Student: What is the target, and where does the binder sit on it?

Tutor: It is the CATRA-Associated Small Protein domain-containing protein from Frankia, or possibly one domain of it. The site is a helical surface mixing arginines, small polar residues and leucines.

Student: The target sequence is MHFGGGMIDEQIREEALDVLHSALDWETTPGIWSRVSRTLQSLQLAVDAEDSGAVKELTRVLEDLRLDSGRGNDAGKDSGTKATGVVRERLTDTIHKLGK

The starting design, an 84-residue minibinder, is SLSPEEERRAAQDRKIEEFDAMYDRGFDQAKEVPSPAIQREIADLLLRLMDDFFDALDESVAEGEAVMEEYERRFEALMERARQ

Computed backbone of the complex, before any changes:
Amino acid sequence: MHFGGGMIDEQIREEALDVLHSALDWETTPGIWSRVSRTLQSLQLAVDAEDSGAVKELTRVLEDLRLDSGRGNDAGKDSGTKATGVVRERLTDTIHKLGK
Amino acid sequence: SLSPEEERRAAQDRKIEEFDAMYDRGFDQAKEVPSPAIQREIADLLLRLMDDFFDALDESVAEGEAVMEEYERRFEALMERARQ
Repeated sequence: MHFGGGMIDEQIREEALDVLHSALDWETTPGIWSRVSRTLQSLQLAVDAEDSGAVKELTRVLEDLRLDSGRGNDAGKDSGTKATGVVRERLTDTIHKLGK
Repeated sequence: SLSPEEERRAAQDRKIEEFDAMYDRGFDQAKEVPSPAIQREIADLLLRLMDDFFDALDESVAEGEAVMEEYERRFEALMERARQ
């Protein structure tokens, strides 16, 4: 039962984890990675606050960024890269945070 | 040697680096806010900044910068609230 109390809905958690794991394999542009990285910062705060609504919304933002990556992915596989450095660390940190 | 499109993307990438630095500074300051509710408000503001910045940047670097300046004012207002 959810009356604004601090629990993350299990289906919302699973959907977020699915998107985060897939993002480890995305190949895209620096602009998209910047947007992913910033979205992950907000997602980490939403997880800390146990705010399922925020987690769900931020997961949708990530999925929309995947679609933009797919647009660049087909034409820009040669111009895109996988996540490295800080972005990759944020991805793995967020996955661990949600998995616990 | 760069095409006009490649030059535009290079200018956008440089502005994105400036945006990233601004965002990181704002987020680092937000982490020091003791109220989780105000931290969430700041995070929501920064997310809106990101959306507006990238939309504006597609029009021009100058419009992207204007968005950064506007949100810097909004961010300062929230930080002032957080100190009270």

How do they meet?

Tutor: All structures and binding outcomes here are computed predictions, with nothing measured. On the binder's first helix, D20 and D24 form salt bridges with target R38, while Y23 and F27 lie against target Q41. On its second helix, M50 and F54 touch target R35. Each round changes the best design so far, the parent.

Student: What comes of D13Y, A37E and E70R in the binder?

Tutor: They are predicted to improve binding and are carried forward. D13, in the first helix, has no steady contact, whereas Y13 rests on target P30 and hydrogen-bonds to target K77. Binder F27 also picks up target S42. Positions 37 and 70 stay off the target. An aromatic ring suits a proline surface, so tyrosine plausibly helps, but its share isn't isolated.

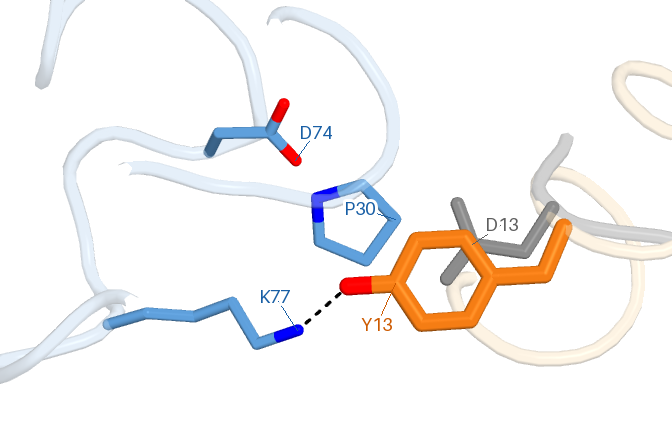
D13Y beside target P30, D74 and K77, with the old side chain gray, the new one orange and the target's residues blue. The close-ups each come from a single predicted structure, whose polar contacts are dashed; a bond that most other predictions lack is treated as absent in the text.

Student: And S35D with V67I?

Tutor: Computed binding goes up, and both join the parent. Binder position 35 is in a loop and 67 is in the third helix. Neither holds a target contact before or after, so the contacts don't explain the gain.

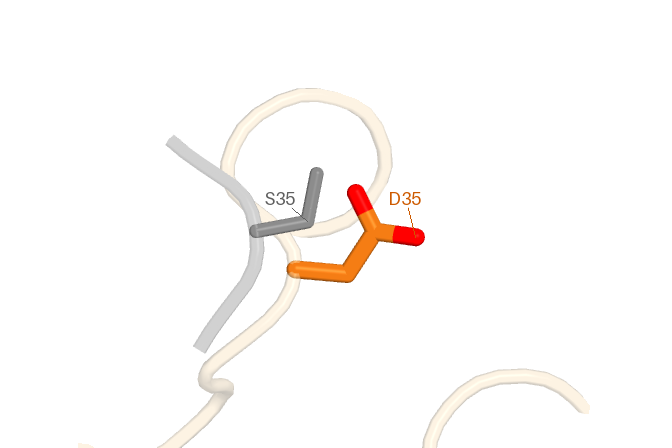
S35D, with no target residue near enough to draw.

Student: How about Y13L and F27Y?

Tutor: That design ranks far lower, so the parent stays. L13 still touches target P30. Y27 keeps target Q41 and L45 but loses S42, and binder D24 loses its salt bridge to target R90, although binder Y23 gains hydrogen bonds. The added hydroxyl may fit poorly there, but either change could be responsible.

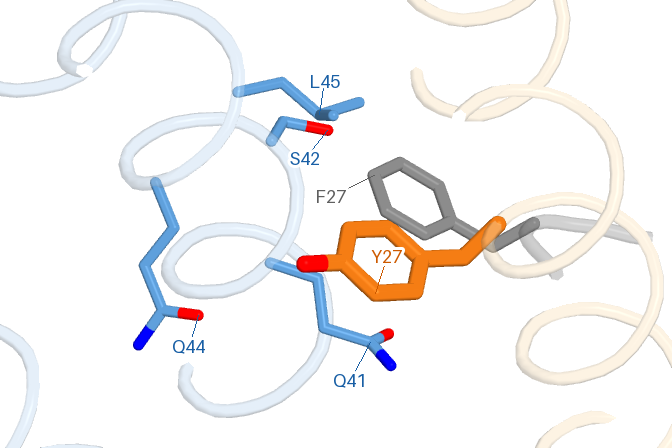
F27Y with target Q41, S42, Q44 and L45.

Student: What does G26R do?

Tutor: It is predicted to improve binding greatly and enters the parent. Neither residue at this first-helix position has a steady target contact, and binder R40 even loses its salt bridge to target D51. Arginine favors a helix more than glycine does, so it may steady the helix carrying binder Y23, D24 and F27. That is an inference the contacts can't confirm.

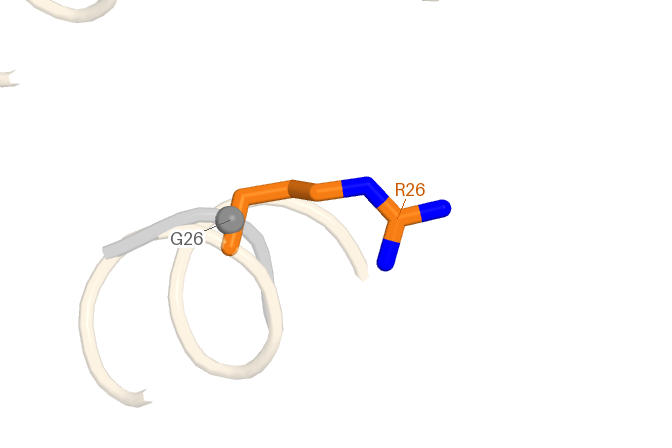
G26R, with no target residue within drawing range.

Student: What about F19Y together with M50D?

Tutor: Computed binding goes down sharply, and both are discarded. Binder position 19 touches target R38 with either ring. M50 lies against target R35 and R38, while D50 gives up R35 and forms a salt bridge with R38. Binder D24 loses its own bridge to that arginine, so the new pairing may simply displace an existing one.

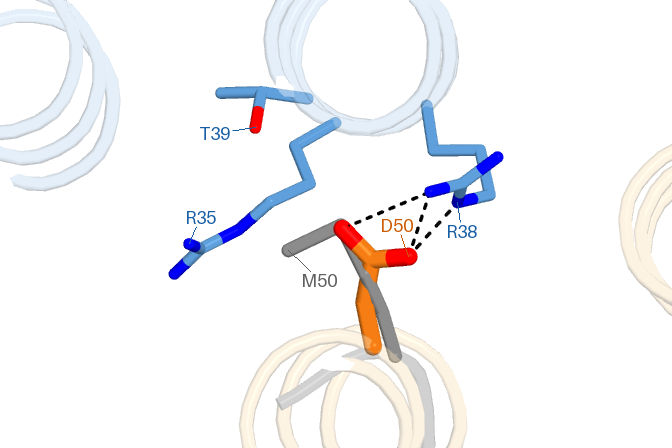
M50D with target R35, R38 and T39.

Student: And M50Y alone?

Tutor: It ranks far below the parent. Tyrosine still reaches target R35 and R38, but the binder shifts. Its F19 and D20 stop packing against target R38 and its F27 leaves target S42, while its Y13 gains a hydrogen bond to target D78. Flexible, nonpolar methionine probably fits along the arginine stems in a way that neither a rigid ring nor a short acid can copy.

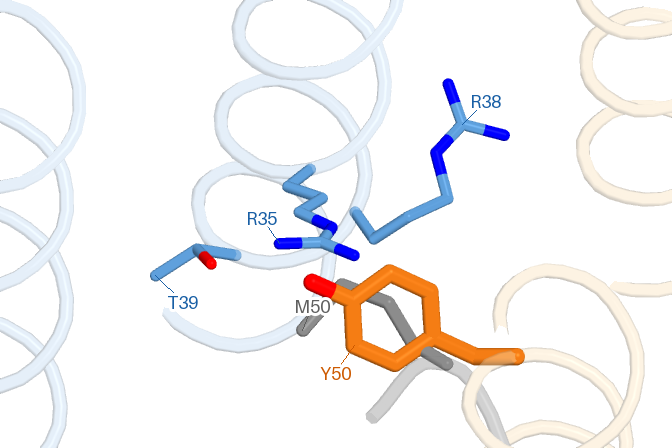
M50Y with target R35, R38 and T39.

Student: What happens with I16V?

Tutor: It is predicted to impair binding severely and is dropped. I16, in the first helix, only grazes target G31 and S34. Valine grazes S34 alone, and binder L47 loses target S42. Isoleucine's extra carbon may help seat the helix, though such light contacts hardly explain so large an effect.

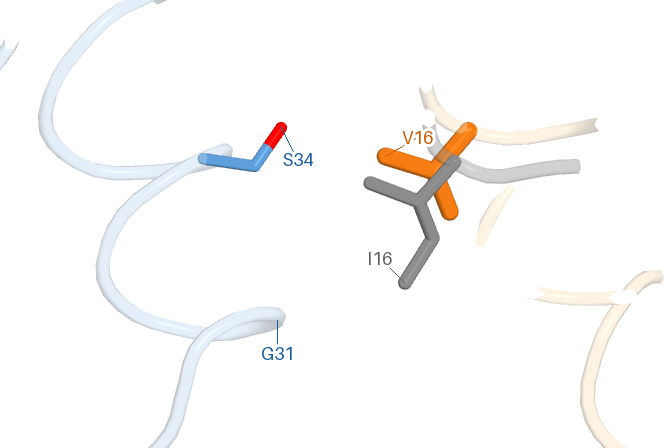
I16V with target G31 and S34.

Student: How do Y13E and Y23W fare?

Tutor: They rank much lower and aren't kept. E13 loses the contact with target P30. W23 stays on target R38 and trades packing against Q41 for a hydrogen bond to it. Binder F19 leaves target R38, and binder D24 loses target Q41 and R90. The larger ring may disturb its neighbors, but this pair can't separate that from the loss at position 13.

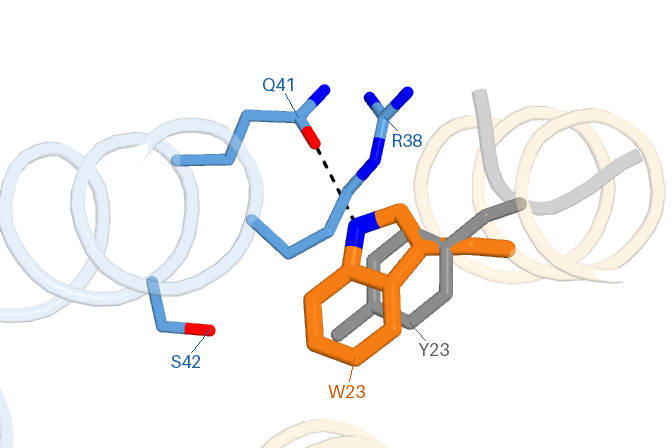
Y23W with target R38, Q41 and S42.

Student: What does D24R give?

Tutor: Computed binding goes down steeply, so D24 stays. In the parent, this aspartate forms salt bridges with target R38 and R90 and a hydrogen bond with target Q41. With arginine, the prediction finds no reliable placement for the binder. A positive charge facing two arginines probably replaces attraction with repulsion.

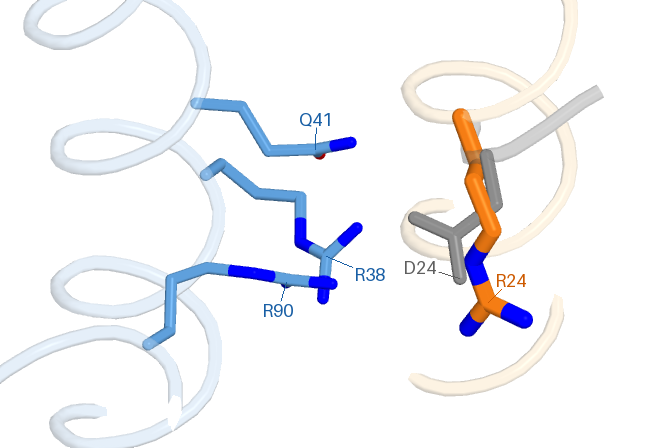
D24R with target R38, Q41 and R90.

Student: And Y23W combined with I67T and R70E?

Tutor: The combination is predicted to impair binding heavily, leaving the parent in place. Third-helix positions 67 and 70 remain off the target. W23 keeps target R38 but loses Q41. Again binder F19 leaves target R38 and binder D24 loses target Q41 and R90, a repeated pattern that casts suspicion on the shared tryptophan.

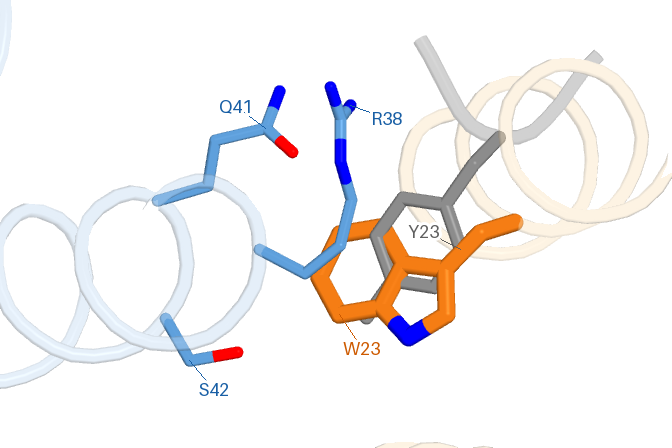
Y23W with target R38, Q41 and S42.

Student: What about I16Q, D20Y and F27R?

Tutor: This variant ranks far lower and is set aside. It has no dependable pose, so its contacts are unknown. It removes D20's hydrogen bond to target S34 and salt bridge to target R38, puts a charge where F27 meets target L45, and makes position 16 polar. Any of these could contribute.

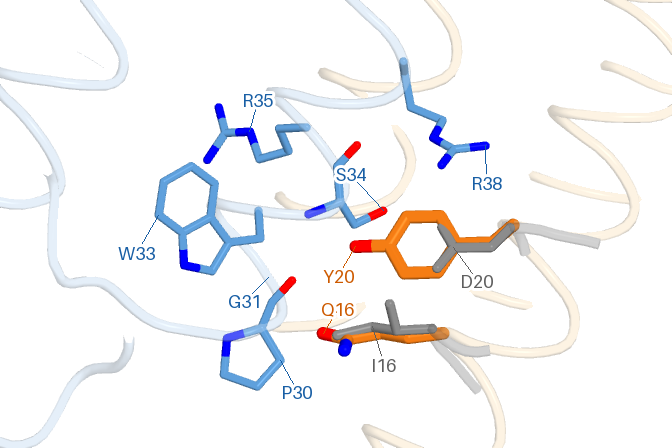
D20Y and I16Q laid onto the parent's pose, with target P30, G31, W33, S34, R35 and R38.

Student: How does Y13G with I16R turn out?

Tutor: Computed binding goes down a long way, and neither is kept. Glycine has no side chain to lay on target P30, and R16 only brushes target G31. Binder F19, Y23 and D24 each lose a contact. Two salt bridges appear, binder R40 to target D51 and binder D51 to target R35, but they apparently can't compensate.

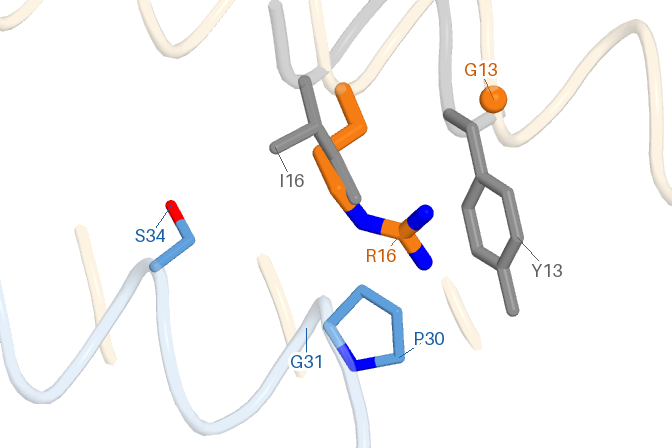
I16R and Y13G with target P30, G31 and S34.

Student: What of Y13F, D20E and F54L?

Tutor: They rank lower, so the parent continues. F13 has no steady hold on target P30. E20 keeps the negative charge but only skims target S34 and R38, without aspartate's hydrogen bond or salt bridge. L54 retains target R35 but loses the G31 and S34 contacts of phenylalanine. Exact length and shape seem to matter, though the cost can't be divided among the three.

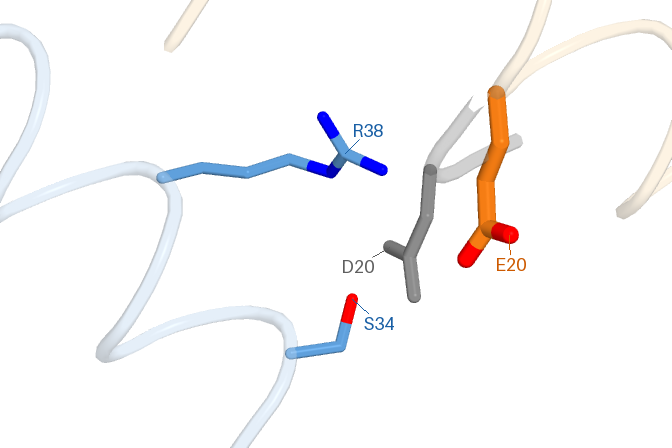
D20E with target S34 and R38.

Student: And D20S, Q39S and A43M?

Tutor: These are predicted to impair binding and are left behind. S20 hydrogen-bonds to target S34 and R38 but can't form a salt bridge. In the second helix, S39 loses glutamine's contact with target L45, while M43 packs against that leucine, which alanine only grazes. Binder K31 reaches it too, but binder F19, Y23 and D24 each lose a contact. The missing charge is one possible cause.

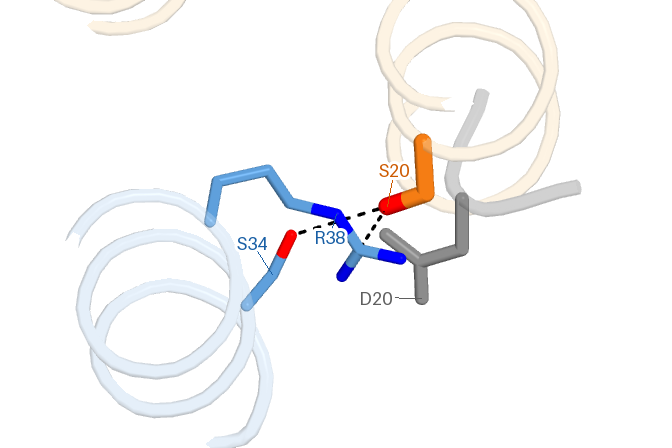
D20S with target S34 and R38.

Student: What happens with Y23M and F27L?

Tutor: Computed binding goes down drastically, with no trustworthy pose, and the parent stands. Its two rings together cover target R38, Q41, S42 and L45. The replacements are hydrophobic but lack broad, flat faces, which suggests that hydrophobicity alone is not enough for this pair.

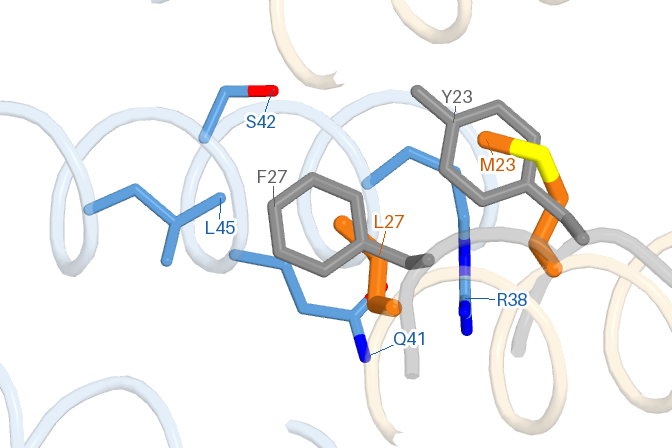
F27L and Y23M with target R38, Q41, S42 and L45.

Student: What about F54Q?

Tutor: It ranks far lower and is dropped. F54, in the second helix, covers target G31, S34 and R35, whereas the glutamine variant can't be placed with confidence. Small target residues leave room for a ring to lie close to the helix, and a flexible polar side chain probably fills that space poorly.

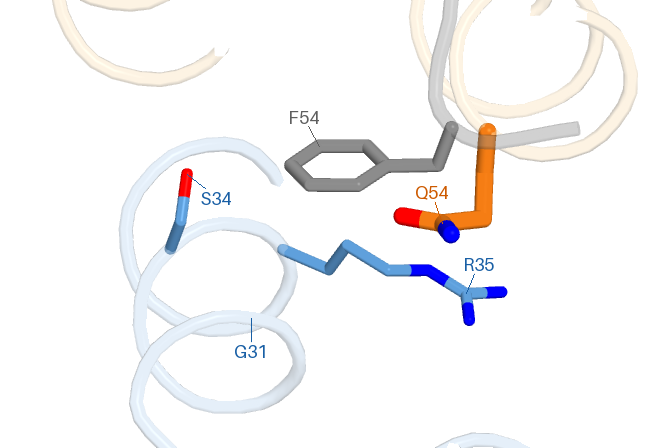
F54Q with target G31, S34 and R35.

Student: And Y23W by itself?

Tutor: It is predicted to impair binding strongly, so tyrosine stays. W23 touches target R38 but no longer packs against Q41. Binder D24 loses target R90, and binder F27 and L47 both lose target S42. Tryptophan alone is therefore enough for a large predicted loss. All three variants containing it lose the R90 bridge, perhaps because its bulk nudges the helix.

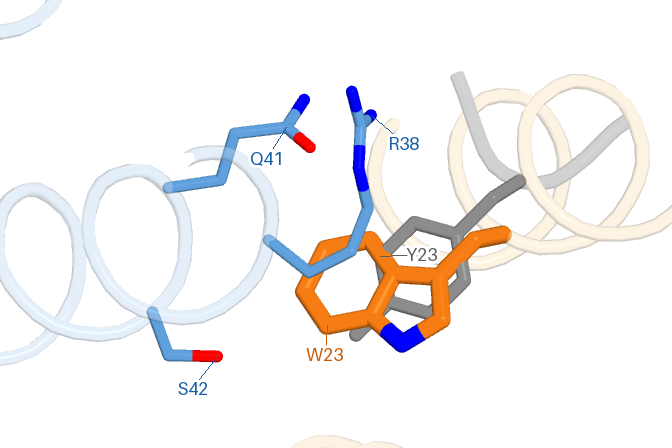
Y23W with target R38, Q41 and S42.

Student: How does F27V do?

Tutor: Computed binding goes down sharply, and F27 is retained. Valine touches target Q41 and L45 but misses S42. Binder Q39 loses target L45 and binder L47 loses target S42, although binder Y23 gains a hydrogen bond to that serine. Valine and tyrosine both lose S42, suggesting that this spot suits phenylalanine's particular shape.

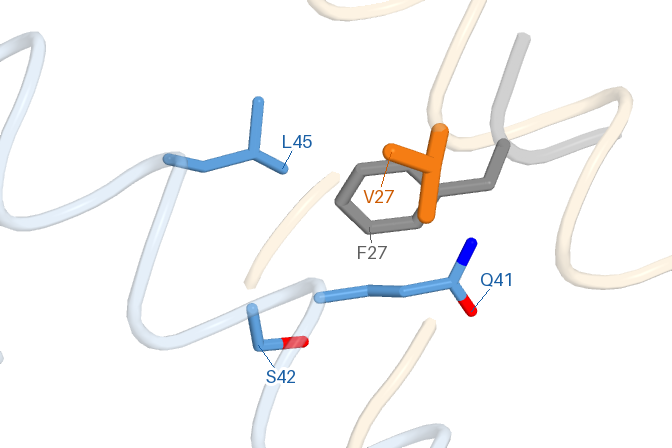
F27V with target Q41, S42 and L45.

Student: What comes of D20F, F27M and Q39P?

Tutor: The variant ranks far lower, has no credible pose, and is discarded. It removes the acid facing target S34 and R38 and the ring on target Q41, S42 and L45. It also replaces another L45 contact with proline, which can disrupt a helix. Their separate effects are unknown.

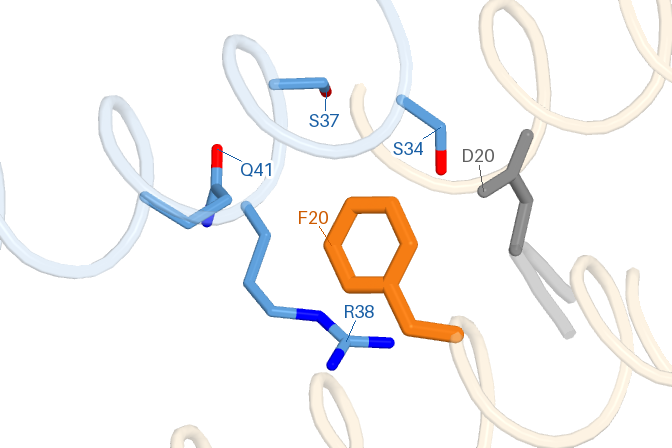
D20F with target S34, S37, R38 and Q41.

Student: Which design is best overall?

Tutor: The one carrying D13Y, G26R, S35D, A37E, V67I and E70R. It ranks far higher than the start and has a confidently predicted interface. Its sequence is SLSPEEERRAAQYRKIEEFDAMYDRRFDQAKEVPDPEIQREIADLLLRLMDDFFDALDESVAEGEAIMERYERRFEALMERARQ

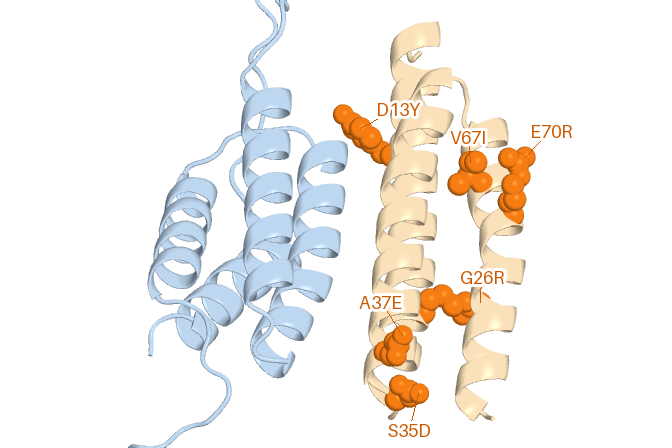
The final complex, with the target pale blue, the binder pale orange and side chains that differ from the start as orange spheres.

Student: So what does this target want from a binder?

Tutor: The predictions favor short acids facing its arginines: binder D20 at target S34 and R38, and binder D24 at target R38, Q41 and R90. Around them, they favor well-fitted rings: binder Y23 on target R38 and Q41, F27 on target Q41, S42 and L45, and F54 on target G31, S34 and R35. Flexible M50 suits target R35 and R38, and I16 is preferred beside target G31 and S34.

Binder F19 on target R38, Y13 on target P30, Q39 on target L45 and L47 on target S42 and L58 complete the interface. The evidence for positions 13, 19, 20 and 39 comes only from combined changes, and 47 is untested. Away from the contacts, arginine is favored over glycine at binder position 26, possibly for helix stability.

The predictions argue against a positive charge at binder position 24, bulkier rings at 23 or 50, smaller side chains at 16 or 27, and glutamine at 54. They also warn against gaining a salt bridge or hydrogen bond at the expense of the existing fit around target R38.